Sequence edits to a nanobody against Lmo1110

An acidic glutamate, set among isoleucines and aromatic side chains on a group of strands, marked the modelled binding site on Lmo1110, a protein from the Terrabacteria group. The binder was a 124-residue nanobody (VHH). Every structure and outcome reported here was computed, and none was measured in an assay.

Target sequence: MSGLTAELYELGFNCGIELEIYIQDTGIYTSLIIEGFRKGVDEPYQYDFYKQTFYPHYPNKVTVYGEHLRPSQLIERVERYFINRKKYMSERRNNT

Starting nanobody: QVQLVESGGGLVQPGGSLRLSCAASGFTDSILTVAWFRQAPGKEREGVSWLQLFLDSTTYVDSVKDRFTISRHNANNTVYLQMNMLKPEDTAIYYCAASKRLRRSENPEDWDYWGQGTQVTVSS

Residues are numbered sequentially along each chain, not by an antibody scheme. In the starting model, the binder's CDR3 residues R101, L102 and R103 surrounded that glutamate, target E35. Binder L32 (CDR1) and F54 (CDR2) lay against target I21, and binder Q52 hydrogen-bonded to target Q52. Each variant was compared with the parent sequence, the best design up to that point. All edits were in the binder.

1. R101K+R103L was predicted to weaken binding. In the parent, R101 packed against target E35 and F37 and formed salt bridges with E35 and D48. R103 paired with target D48 and E67 and rested on Y50. The variant could not be placed reliably. Lysine keeps the charge but lacks arginine's broad guanidinium group, and leucine cannot form salt bridges, so either edit may have contributed.

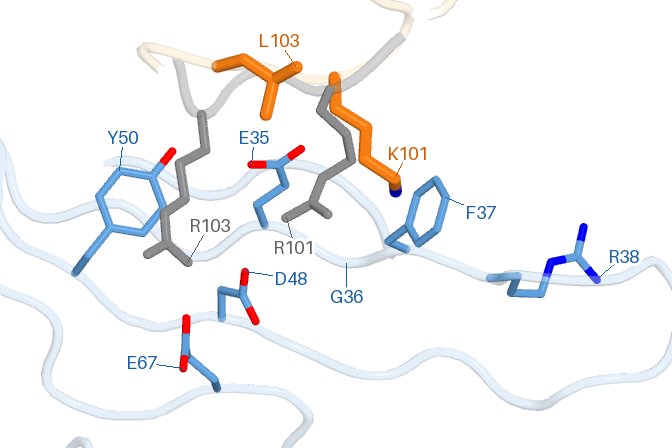
R101K+R103L laid onto the parent pose near target E35, F37, D48, Y50 and E67, with old side chains gray, new ones orange and target residues blue. Only one of the repeated predictions is pictured each time, with dashes for its possible hydrogen bonds; the description keeps to bonds found in a majority of the models.

2. With L55I+R104I, predicted affinity was higher, and this variant became the parent sequence. Position 55 in CDR2 only grazed target I23, I33 and Q52, before and after. In CDR3, R104 had brushed target N60, whereas I104 found no lasting partner. These contacts did not explain the gain.

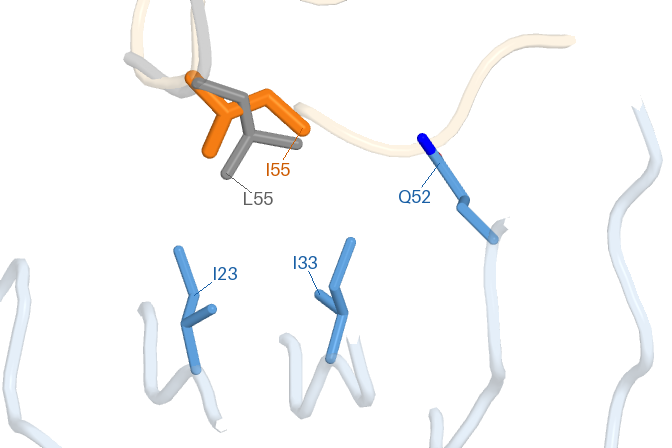
L55I beside target I23, I33 and Q52.

3. L102R was far less likely to bind, by the model. L102 had packed against target I21 while its backbone hydrogen-bonded to E35, and with arginine no dependable pose emerged. The bulky, polar guanidinium group probably fitted poorly where leucine had met a nonpolar surface.

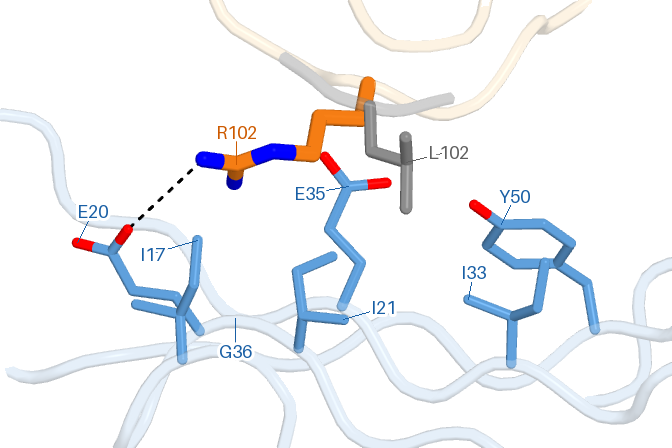
L102R among target I21, I33, E35 and Y50.

4. T58P+N107D was predicted to be helpful and was carried forward. Proline at 58 in CDR2 gave up a backbone hydrogen bond to target N60, and position 107 in CDR3 made no persistent contact in either form. Binder T59 and I104, however, now packed against target F54. The benefit may have come indirectly, through loop shape, and could not be assigned to either edit.

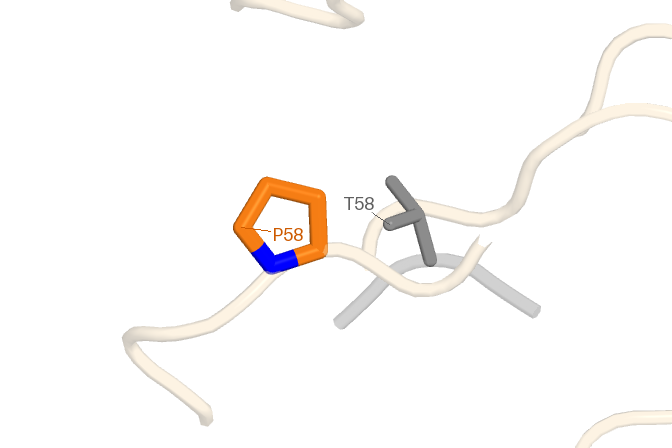
T58P, with no target residue close enough to be drawn.

5. Predicted binding was much weaker for L32I+S57Y. L32 had packed on target I21, and S57 in CDR2 had lightly touched target I28. The variant had no reliable pose. Branching nearer the backbone at 32, or a large ring replacing the small serine, could have disturbed the fit.

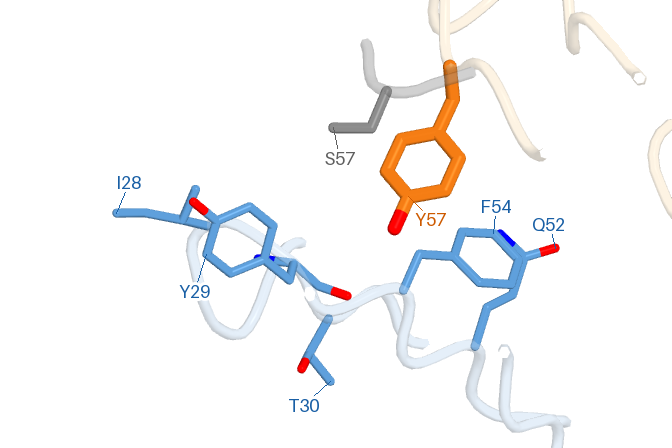
S57Y laid onto the parent pose near target I28, Y29 and F54.

6. F54Y was predicted to be harmless but no improvement, so the parent was kept. Tyrosine covered target G16, I17, I21 and I23 just as phenylalanine had. Glycine has no side chain and leaves room for a flat ring, which apparently mattered more than the added hydroxyl.

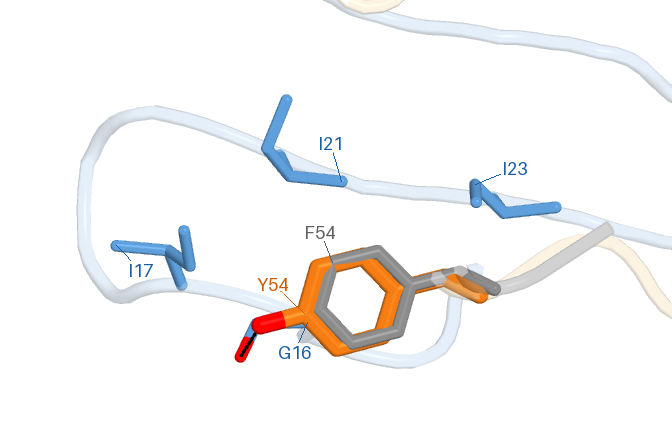
F54Y against target G16, I17, I21 and I23.

7. L32E+R101N lowered predicted affinity sharply. The parent's L32 lay on target I21 and its R101 on E35 and F37, but the variant's placement was uncertain. Adding a negative charge near target E20 while removing a positive one near E35 plausibly suited this acidic surface badly.

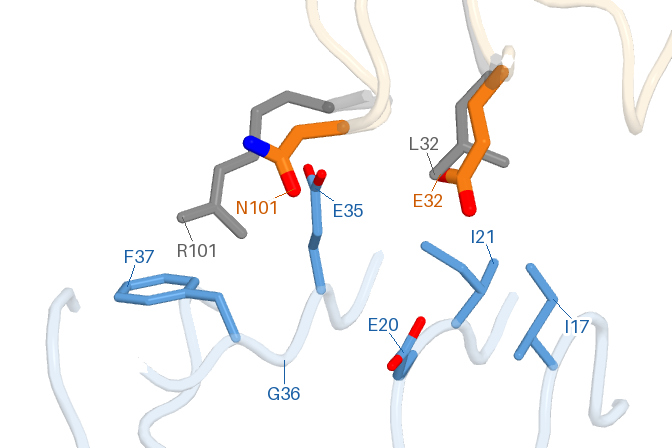
L32E+R101N laid onto the parent pose near target E20, I21, E35 and F37.

8. L32W+Q52N was predicted to be very harmful. The edits replaced the leucine on target I21 and the CDR2 glutamine bonded to target Q52, and no trustworthy pose remained. Tryptophan's rigid rings may have crowded the site, or asparagine, one carbon shorter than glutamine, may have fallen short of its partner.

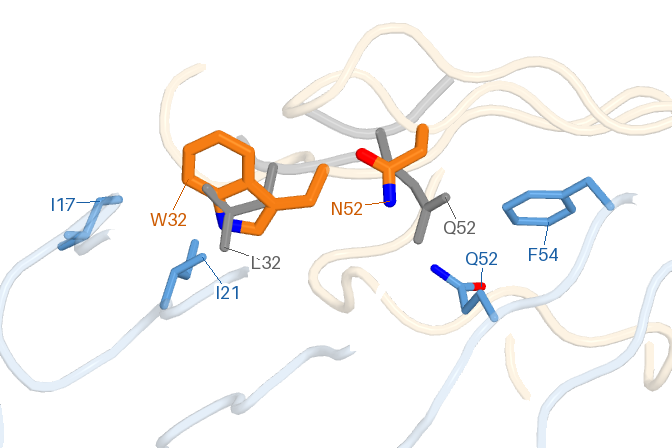
L32W+Q52N near target I17, I21, Q52 and F54.

9. I55L, a return to the starting residue, was predicted to weaken binding. In the current parent, I55 packed against both target I23 and I33. Leucine kept only I23, and a new contact between binder T59 and target N60 did not compensate. Because the two side chains are isomers, this single edit suggested that shape mattered here, beyond hydrophobicity.

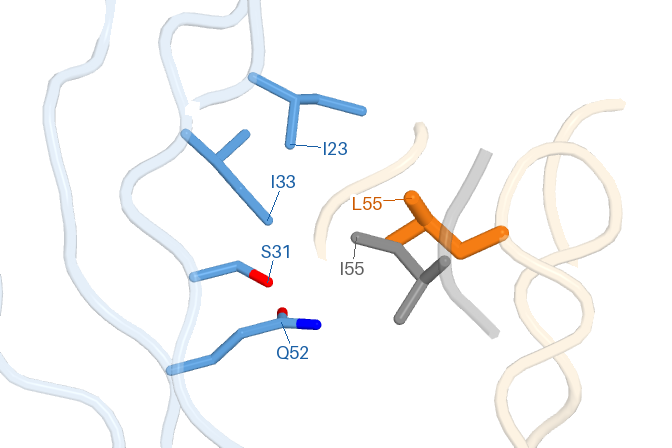
I55L beside target I23 and I33.

10. For R101K+L102H, predicted binding was far weaker. The parent residues had packed on target E35, F37 and I21, and the variant did not settle into a reliable pose. Histidine's polar ring may have been a poor substitute on I21, although the lysine could also have been responsible.

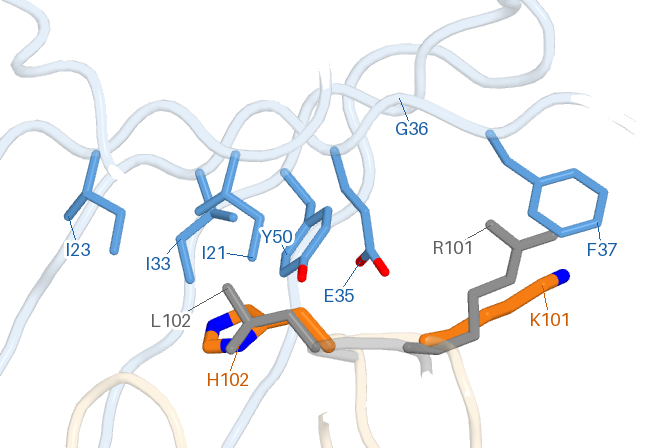
R101K+L102H near target I21, E35 and F37.

11. By the model, S57N+L102G was much less likely to bind. N57 grazed target Q52 and F54 instead of I28. G102 kept the backbone hydrogen bond to target E35 but had no side chain to pack on I21. Binder F54 also lost target G16 and I17, and binder T59 moved from target F54 to N60. The backbone bond alone seemed insufficient to preserve the surrounding packing.

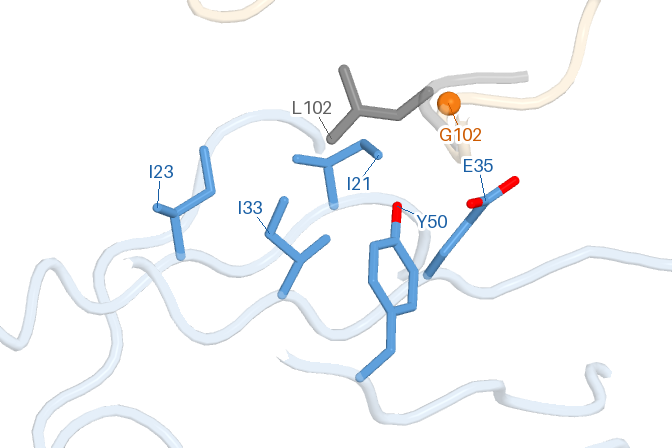
L102G near target I21, I23, I33 and E35.

12. I55F+L102K left predicted affinity about the same and was not adopted. The pose shifted, with F55 packing on target I33 and F54 instead of I23 and I33. K102 kept both the I21 contact and the backbone bond to E35, and also packed against E35. Binder R103 and I104 gained target V64 and V62, respectively, but several contacts with target G16 and F54 disappeared, and binder D110 approached the like-charged target E67. Lysine's slim carbon chain probably stood in for leucine, so positive charge alone was unlikely to explain the L102R result.

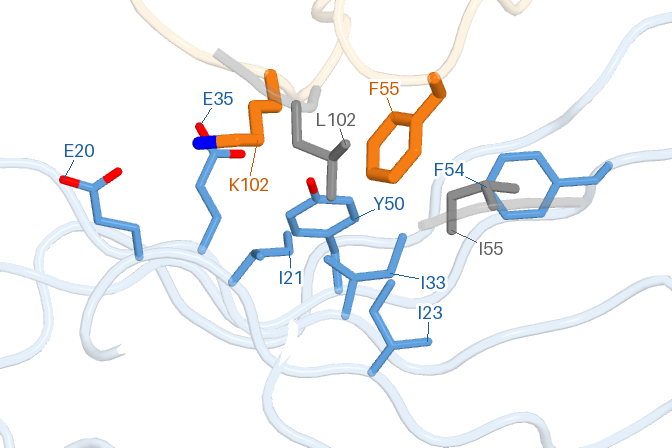
I55F+L102K near target I21, I23, I33, E35 and F54.

13. R101Y+I104V was predicted to weaken binding greatly. R101 had lain against target E35 and F37, and I104 against target F54, but the variant could not be positioned with confidence. Tyrosine offers no positive charge to the glutamate, and valine has less reach than isoleucine. Their effects could not be separated.

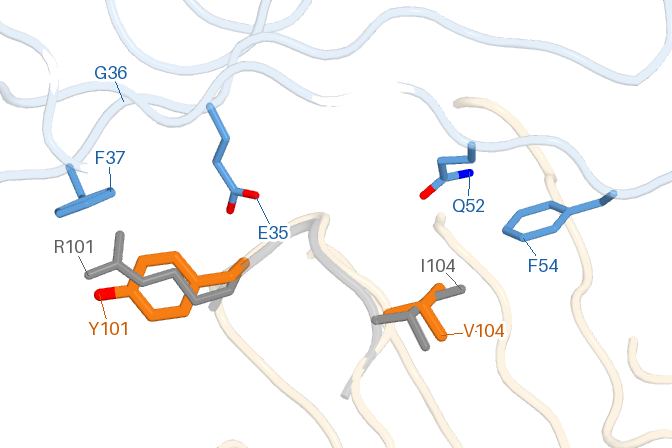
R101Y+I104V laid onto the parent pose near target E35, F37 and F54.

14. Predicted affinity was far lower with L32Y+R101G, which also lacked a dependable pose. Glycine removed the whole side chain that had covered target E35 and F37, while tyrosine put a stiff ring where leucine had met I21. Either change could have unsettled the interface.

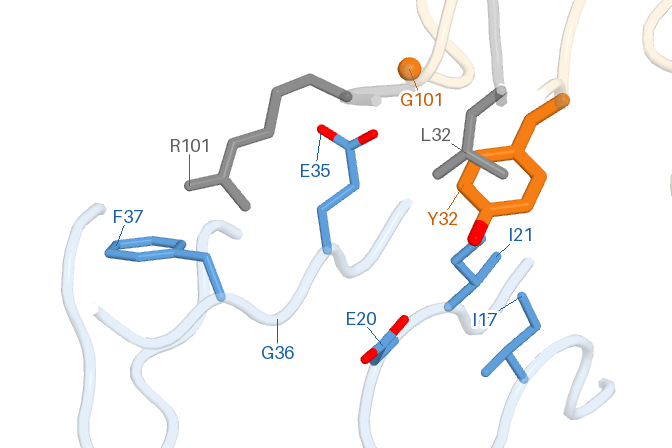
L32Y+R101G near target I21, E35 and F37.

15. L32R+T59I was predicted to strengthen binding and became the parent sequence. R32 kept leucine's contact with target I21, extended to I17 and formed a salt bridge with E20. Arginine's flexible stem and charged tip appeared well matched to a nonpolar patch with an acidic edge. I59 in CDR2 packed on target F54 as threonine had, and binder S57 gained a hydrogen bond to the backbone of target I28. Neither edit was tested alone.

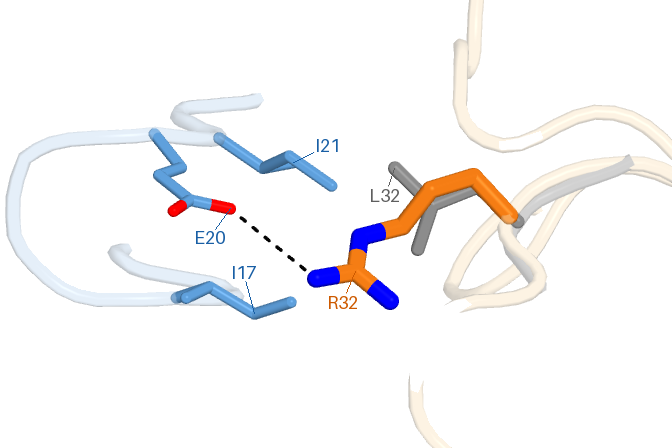
L32R beside target I17, E20 and I21.

16. R32K+I55T made predicted binding much weaker. K32 retained the salt bridge to target E20 and the packing on I21 but lost I17. T55 scarcely reached target I23, where isoleucine had packed on both I23 and I33. Hydrogen bonds from binder S57 to target I28 and from binder K65 to target N60 also disappeared. Reduced nonpolar contact was a likely cause, since the charge pair survived.

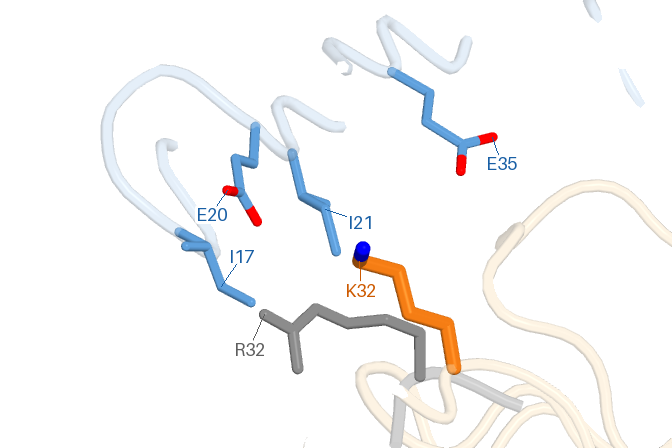
R32K near target I17, E20, I21 and E35.

17. The model rated L53F+R101N far less likely to bind. L53 in CDR2 had skimmed target I23, and F53 made no stable contact. N101 only brushed target E35 and F37, whereas arginine had packed on F37. Binder R32, I55 and S57 lost target I17, I33 and I28, respectively, although framework residue D62 gained packing and hydrogen bonds with target H57. Asparagine was probably too short to replace arginine, but L53F may have shared in the loss.

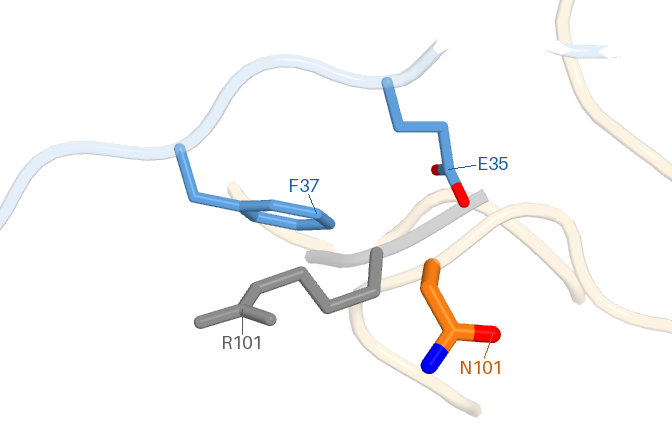
R101N beside target E35 and F37.

18. R103N was predicted to be helpful and was retained. R103 had made salt bridges with target D48 and E67, packing with Y50 and a backbone hydrogen bond with E35, yet N103 merely grazed target Q52. The pose shifted, with the same gains at target H57 and losses at I17, I33 and I28 as in variant 17, so those changes alone did not explain the improvement. In the new pose, binder L102 formed backbone bonds with target E35 and Y50, and binder I104 and E106 with target N60. The smaller side chain may have let CDR3 sit more closely against the target.

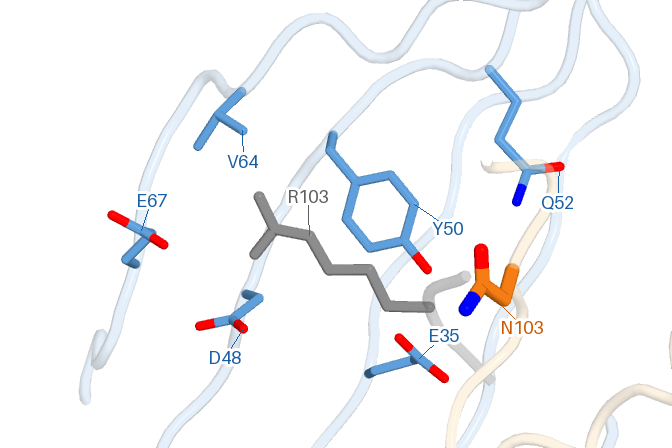
R103N near target E35, D48, Y50, Q52 and E67.

Variant 18 was the best design overall. It carried L32R+L55I+T58P+T59I+R103N+R104I+N107D, its interface was modelled with confidence, and its predicted binding was far stronger than that of the starting nanobody.

Final nanobody: QVQLVESGGGLVQPGGSLRLSCAASGFTDSIRTVAWFRQAPGKEREGVSWLQLFIDSPIYVDSVKDRFTISRHNANNTVYLQMNMLKPEDTAIYYCAASKRLNISEDPEDWDYWGQGTQVTVSS

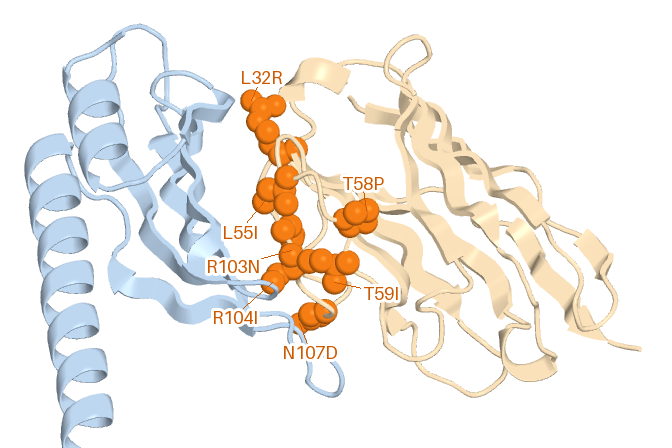
The final complex, with the target pale blue, the binder pale orange and side chains that differ from the start shown as orange spheres.

On this target, the predictions favored nonpolar packing over the isoleucine patch, bordered by charge pairs. The patch took an aromatic ring at binder position 54, either phenylalanine or tyrosine, over target G16, I17 and I21. It preferred isoleucine to leucine at 55, against target I23. Leucine at 102 ended up on target I23, I33 and E35, and lysine was tolerated there alongside I55F. At the acidic border, the favored design placed R32 against target E20 and R101 against E35, D48 and F37. Every variant that replaced R101 had lower predicted affinity, although each carried a second edit. Binder Q52 on target Q52, I59 on target F54, D62 on H57, I104 on N60 and V62, and E106 on P59 and N60 completed the interface.

The predictions argued most directly against arginine at 102 and leucine at 55. With less certainty, because the edits came in pairs, they also disfavored aromatic or acidic residues at 32, threonine at 55, and glycine or histidine at 102. A salt bridge was not always worth keeping: at 103, the model preferred a small, neutral asparagine to an arginine that paired with the target's acids.